# Substitutions in a nanobody directed at MJ1413

The target was MJ1413, a UPF0145 protein from Methanocaldococcus jannaschii. Its site was a largely helical surface, rich in charged side chains, with a few nonpolar residues and adjoining loops. All structures and binding effects described here were predicted by computation, and none was measured experimentally.

Target sequence: MGGMITTTTPYIEGKKIIKYLGFVHGVASVYVTVKYYEDVKDAYERALRESEDTALIRMVDNAKKLGANAIIGINSNYAMVGEKGDMIMVGIYGTAVVVEEDG

Starting nanobody (VHH): QVQLVESGGGMVQPGGSLRLSCAASGFTFDRYSMSWVRRAPGKGPEWVSWISGSGGDTIYADSVKGRFTISRDNAKNTLYLQMNSLKPEDTALYYCARSYRFGYEADYWGQGTQVTVSS

The two are predicted to dock like this:
């Protein structure tokens, strides 16, 4: 969503943190579905990308609800889950903050 | 060439409904999450809704939740926004946007379709 700065670093060059709003998290899992004539590798990569995209937007949405304009210290975890091990789960997390120009 | 062409806008009374469509071409549609974004007169862009590449997951802005429904038909390369219980504050130019693969910002936008809700 527009205007949200995201970074894996604990700070944003040229900005100062004026408020710490806390831990934010987005989780998603997507079934690996192999389409007709599709390479299995491509199916896994597509499911991974979809799970990552979904987890990321969920984290950003949660941060916006807290009033954040940035998320710092972002990290992610991946797992194969589901009854048959046929789902890719992605968890993305960080610290929601409010930043403003430094100076 | 990536193209996103919105349609279905128009004038409607408060409480009315409209269905927007976005025809996508030039890319593998089902591999990209998609969004609707609107721009009201004199205001910056406001994100409205998001849908995953498969269509299995959706997210809505609080201002439209319960009234708007995003959907997609991957066989027809088309994104939709069903808008019910329209309010004057929904008046805006509505854009179809393609999301970055690993990001949360759009890399391509359509020309937009105008929705006007007047009392």
């Amino acid at each position: 969503m527009g205007g949200m700065i995201t970074t894996t670093t604990p700070y944003i060059e040229g900005k100062k943190i004026i408020k710490y709003l806390g831990f934010v998290h987005g989780v998603a899992s997507v079934y690996v579905t192999v389409k007709y004539y599709e390479d299995v590798k491509d199916a896994y990569e597509r499911a991974l990308r979809e799970s990552e995209d979904t987890a990321l937007i969920r984290m950003v949405d949660n941060a916006k609800k807290l009033g954040a304009n940035a998320i710092i210290g972002i990290n992610s975890n991946y797992a194969m889950v589901g009854e048959k091990g046929d789902m890719i789960m992605v968890g993305i997390y960080g610290t929601a903050v409010v930043v403003e120009e430094d100076g | 060439q990536v193209q996103l062409v919105e349609s279905g806008g128009g004038m409607v009374q408060p409480g009315g409904s409209l269905r927007l469509s976005c025809a996508a071409s030039g890319f593998t549609f089902d591999r990209y999450s998609m969004s609707w974004v609107r721009r009201a007169p004199g205001k910056g862009p406001e994100w409205v809704s998001w849908i995953s590449g498969s269509g299995g997951d959706t997210i809505y802005a609080d201002s439209v939740k319960g009234r708007f429904t995003i959907s997609r038909d991957n066989a027809k390369n088309t994104l939709y926004l069903q808008m019910n219980s329209l309010k004057p504050e929904d008046t805006a130019l509505y854009y179809c946007a393609r999301s970055y693969r690993f990001g949360y910002e759009a890399d391509y936008w359509g020309q937009g379709t105008q929705v006007t809700v007047s009392s």

Residues are numbered sequentially along each chain, not by an antibody scheme. Each step made substitutions in the nanobody and compared the variant with the baseline, the best design up to that point.

## 1. I59F/F102K

In CDR2, I59 rested against target I57 and D61, while F102 in CDR3 only grazed target E52, D53 and L56. The pair I59F/F102K was predicted to be deleterious and was dropped. The variant could not be placed reliably on the target, so no contacts were available to explain the loss.

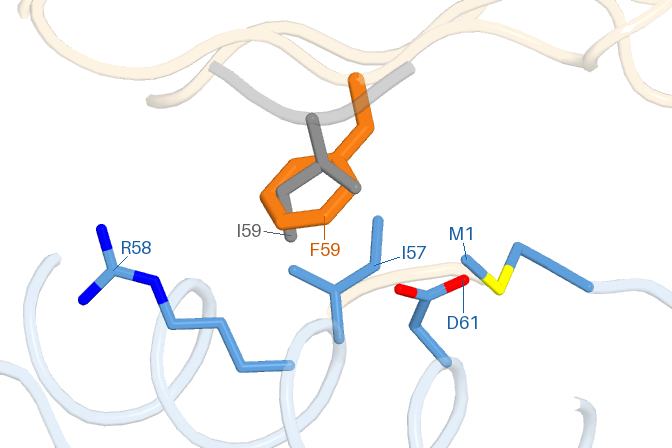
Position 59 in I59F with target M1, I57, R58 and D61; close-ups show the old side chain in gray, the new one in orange and target residues in blue. Only one of the repeated predictions is pictured each time, with dashes for its possible hydrogen bonds; the text counts only contacts that most of the models share.

## 2. I59F/Y104Q

Here I59F was combined with replacement of Y104, a CDR3 residue lying against target L56 and V60. Predicted affinity was about the same, and the baseline stood. F59 touched target I57 alone, and Q104 made no lasting contact. The nanobody moved, bringing its T28 and D30 onto target Y37 while losing contacts with target M1 and E50. These gains and losses may have cancelled.

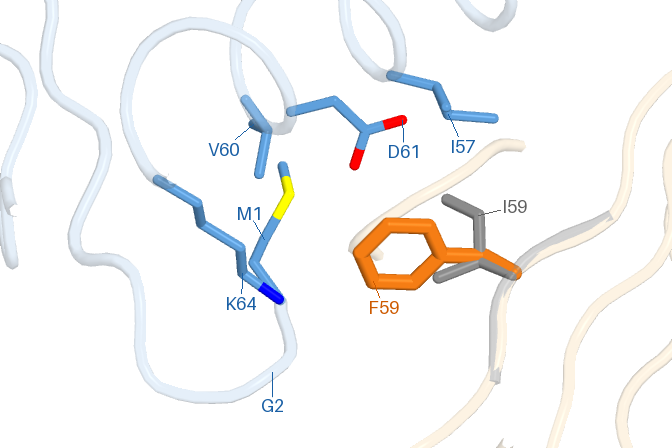
I59F with target M1, I57, V60, D61 and K64, the earlier binder superimposed on the new pose.

## 3. S33N/Y104I

This step altered S33 in CDR1, which scarcely reached target D53, together with Y104, beside target L56 and V60. Predicted affinity fell, and neither substitution was kept. No dependable binding geometry emerged, and the loss could not be assigned to either position.

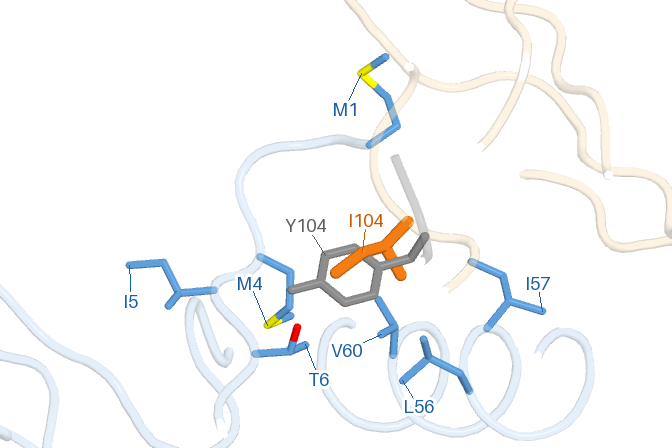
Y104I with target M1, M4, T6, L56, I57 and V60.

## 4. I59L/A106Y

I59, against target I57 and D61, became its isomer leucine, and A106 in CDR3, which had no persistent target contact, became tyrosine. The result was a predicted gain, and I59L/A106Y became the baseline. L59 met the same two target residues, and Y106 formed no stable contact. The contacts therefore did not explain the gain, although a subtly better fit of leucine or an effect on CDR3 shape was possible.

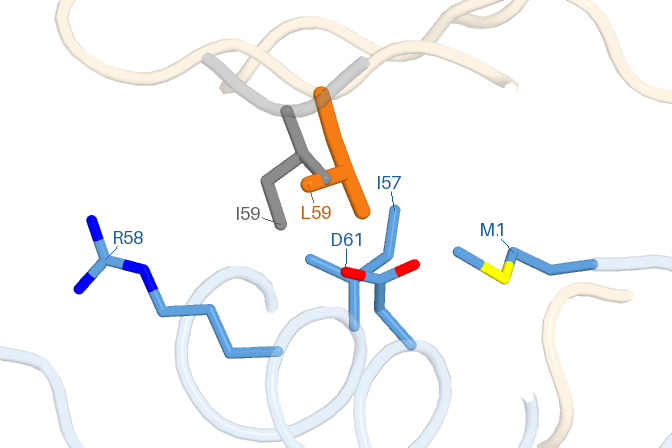
I59L with target M1, I57, R58 and D61.

## 5. S33L/Y106A

S33, in marginal contact with target D53, was enlarged to leucine, and the noncontacting Y106 returned to alanine. Predicted affinity was slightly lower, so the baseline was retained. L33 lay against target D53 and I57 and made a backbone hydrogen bond to D53. The nanobody also repositioned: its R31 gained a salt bridge to target E45, and its W50 left target D53, T54 and I57 for M1 and G2. Leucine may have crowded W50 off the helix, though Y106A could also have contributed.

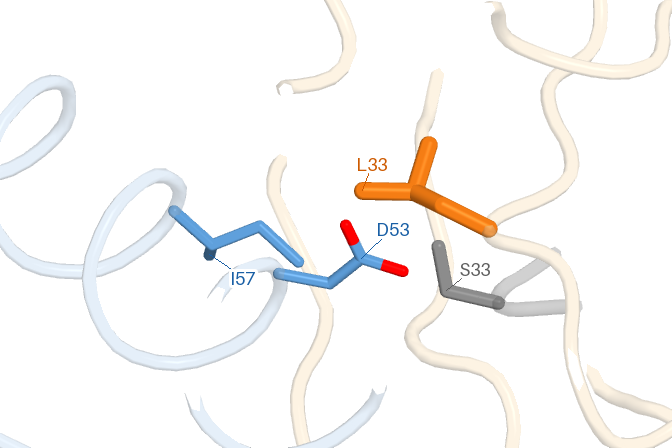
S33L with target D53 and I57.

## 6. S33E

The same serine, at the edge of target D53, was changed to glutamate alone. A large predicted loss followed, and S33E was discarded. The model gave no trustworthy complex, but a longer, negatively charged side chain would plausibly be both crowded and repelled near that aspartate.

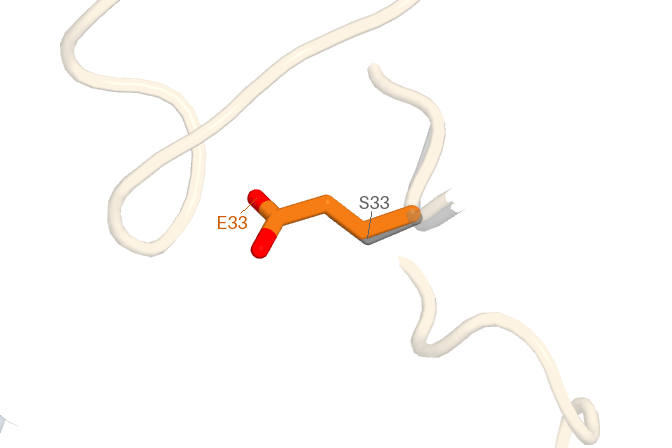
S33E, with the earlier binder superimposed on the new pose.

## 7. Y104M

In the current baseline, Y104 lay against target I57 and V60. Its substitution by methionine was predicted to be neutral and was not carried forward. M104 contacted target L56 and V60, while nanobody R31 gained a salt bridge to target D42 and nanobody S33 a hydrogen bond to target D53. A flexible nonpolar chain could apparently stand in for the ring on this hydrophobic patch.

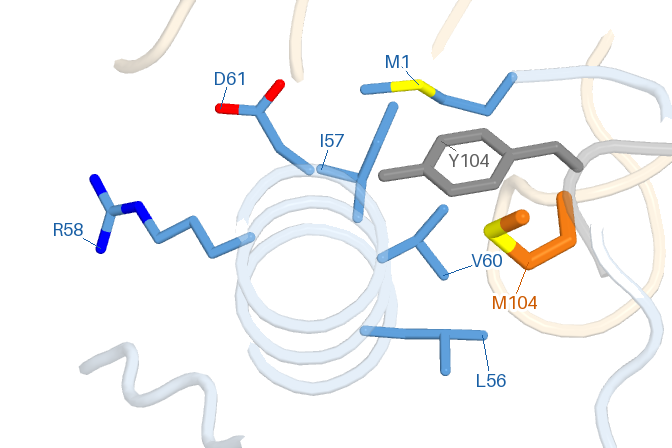
Y104M with target M1, L56, I57, V60 and D61.

## 8. W50Y

W50 in CDR2 covered target D53, T54 and I57. With tyrosine in its place, predicted affinity rose, and W50Y joined the baseline. Y50 kept those contacts and added hydrogen bonds to the side chain and backbone of target T54. Nanobody S33 and the backbone of G103 also gained hydrogen bonds to target D53, and framework W47 reached target I57. The smaller, hydroxyl-bearing ring probably suited this partly polar surface and let its neighbours settle closer.

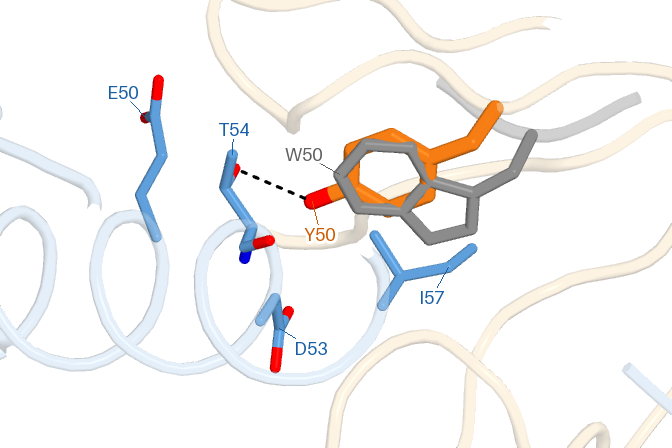
W50Y with target E50, D53, T54 and I57.

## 9. R31N/L59I

R31 in CDR1 sat near the similarly charged target R46, and L59 contacted target I57, R58 and D61. R31N/L59I probably lowered predicted affinity and was not adopted. N31 only brushed target K35 and R46, I59 lacked the contact with target D61, and framework contacts around target M1 rearranged. Any relief of repulsion may have been outweighed by poorer packing, but the two substitutions were not separated.

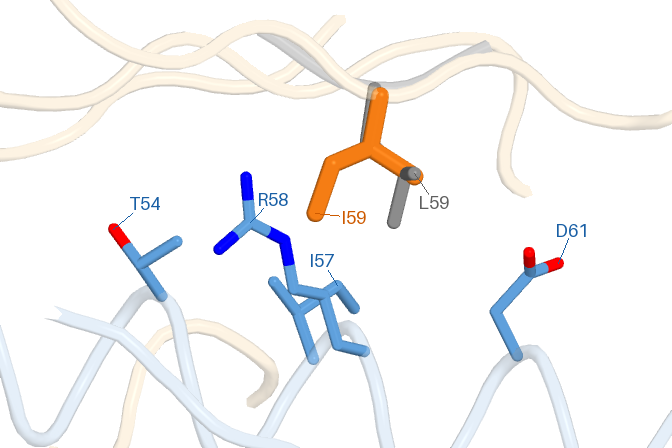
L59I with target T54, I57, R58 and D61.

## 10. D30K/D57W

D30 in CDR1 formed a salt bridge with target K35. D57 in CDR2 formed another with target R58, touched target T54 and lay near the acidic target E50. D30K/D57W was predicted to be strongly deleterious, leaving the baseline unchanged. No reliable arrangement of the complex was obtained. Removal of both salt bridges was a likely cause, perhaps worsened by charge reversal at position 30 or bulk at position 57.

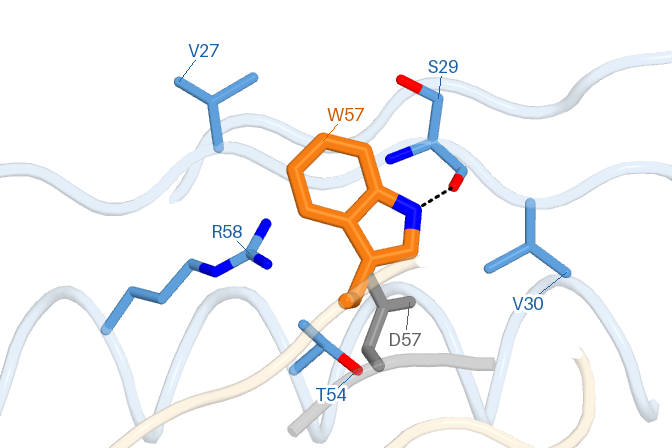
D57W with target V27, S29, V30, T54 and R58.

## 11. R31W/Y104W

R31 remained near target R46, while Y104 now touched target M1, T6, I57 and V60 and was hydrogen-bonded to T6. Tryptophan at both positions was predicted to be beneficial, and R31W/Y104W entered the baseline. W31 lay across target D42, E45 and R46, with a backbone hydrogen bond to target R49. W104 covered target T6, L56 and V60 without the former hydrogen bond. A broad, uncharged ring can rest on the carbon portions of charged side chains without repulsion, which may have helped at position 31, although the gain belonged to the pair.

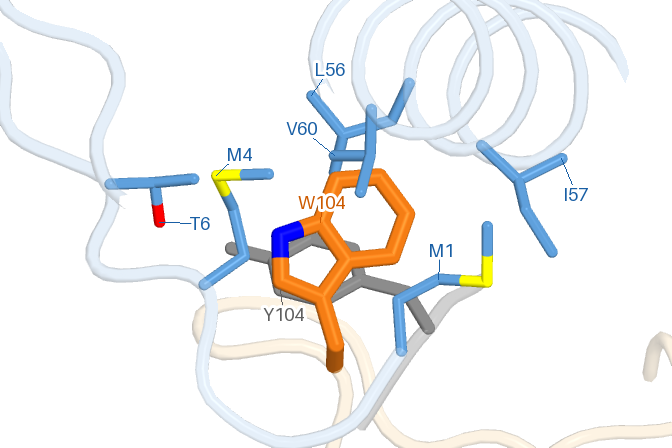
Y104W with target M1, M4, T6, L56, I57 and V60.

## 12. W31Y

W31, spanning target D42, E45 and R46, was exchanged for tyrosine. Predicted affinity was lower, and tryptophan stayed. Y31 contacted target R46 and R49, kept the backbone hydrogen bond and added a hydrogen bond to target E38. It no longer covered target D42 or E45, and nanobody Y32 lost contact with target R49. The new polar interaction apparently did not make up for the smaller ring.

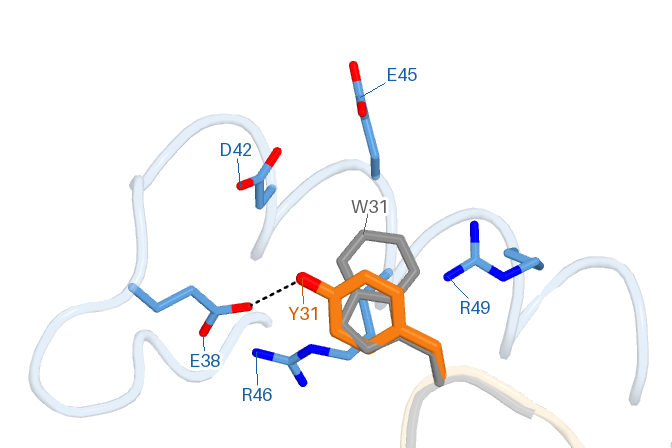
W31Y with target E38, D42, E45, R46 and R49.

## 13. W31Y/W104N

W31Y was next paired with asparagine in place of W104, which rested on target T6, L56 and V60. This gave a predicted loss, and the baseline held. Y31 behaved as in step 12, and N104 retained only target L56. Nanobody F102 and Y106 gained hydrogen bonds to target D53 and M1, respectively. Reduced packing was a plausible cause, but W31Y was unfavorable by itself, so the effect of W104N remained uncertain.

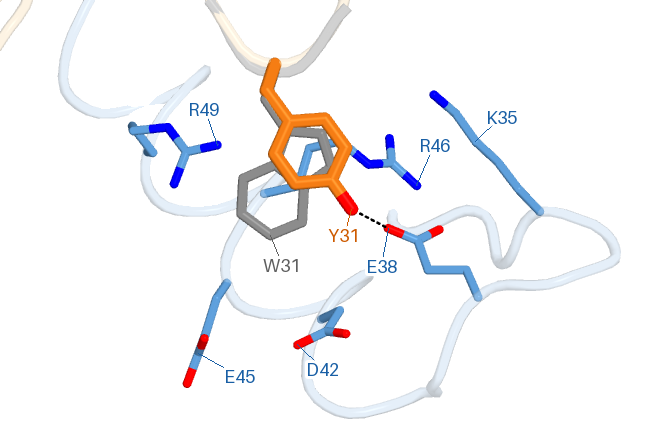
W31Y with target K35, E38, D42, E45, R46 and R49.

## 14. W31K

Lysine replaced W31, whose packing partners were the acidic target D42 and E45 and the basic target R46. Predicted affinity fell, and W31K was set aside. K31 made only glancing contact with target R46 and R49 and formed no salt bridge. Nanobody Y32 and Y50 lost their packing against target R49 and D53, respectively. As with tyrosine, lost surface coverage probably mattered, here perhaps compounded by repulsion from the arginines.

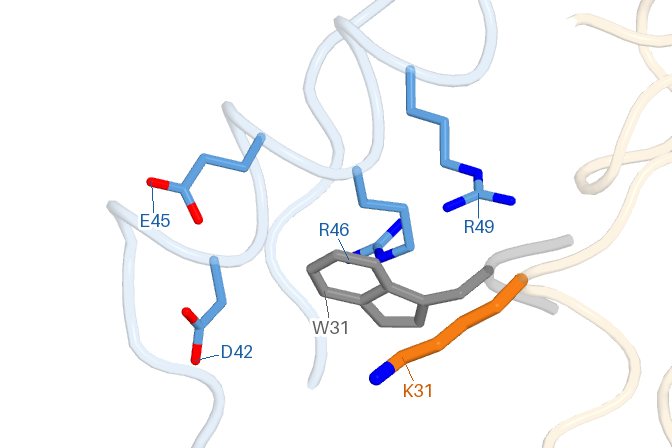
W31K with target D42, E45, R46 and R49.

## Final design and the preferences of MJ1413

The best design was that of step 11, which carried R31W/W50Y/I59L/Y104W/A106Y. Its predicted affinity was far higher than that of the start, and its interface was modelled with moderate confidence.

Final nanobody: QVQLVESGGGMVQPGGSLRLSCAASGFTFDWYSMSWVRRAPGKGPEWVSYISGSGGDTLYADSVKGRFTISRDNAKNTLYLQMNSLKPEDTALYYCARSYRFGWEYDYWGQGTQVTVSS

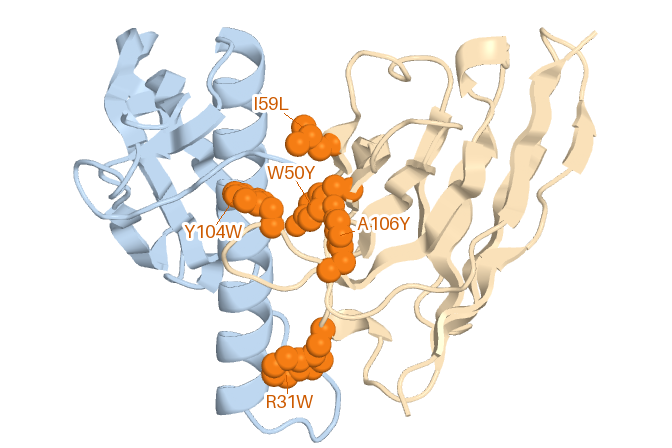
The whole final complex, with the target in pale blue, the binder in pale orange and side chains that differ from the start as orange spheres.

The predictions favored aromatic coverage of the helical surface, supported by polar contacts. The clearest preferences were tyrosine at nanobody position 50, hydrogen-bonded to target T54, and tryptophan at position 31, across target D42, E45 and R46. Leucine at 59 and tyrosine at 106 were favored as a pair. Tryptophan at 104 covered target L56 and V60, though this position appeared tolerant, since methionine had matched tyrosine.

Around these positions, the favored design kept a small serine at 33 beside target D53, serines at 52 and 54 bonded to target E50, and aspartates at 30 and 57 opposite target K35 and R58. The predictions argued against tyrosine or lysine in place of W31, replacing both aspartates together, and larger side chains at position 33, above all glutamate.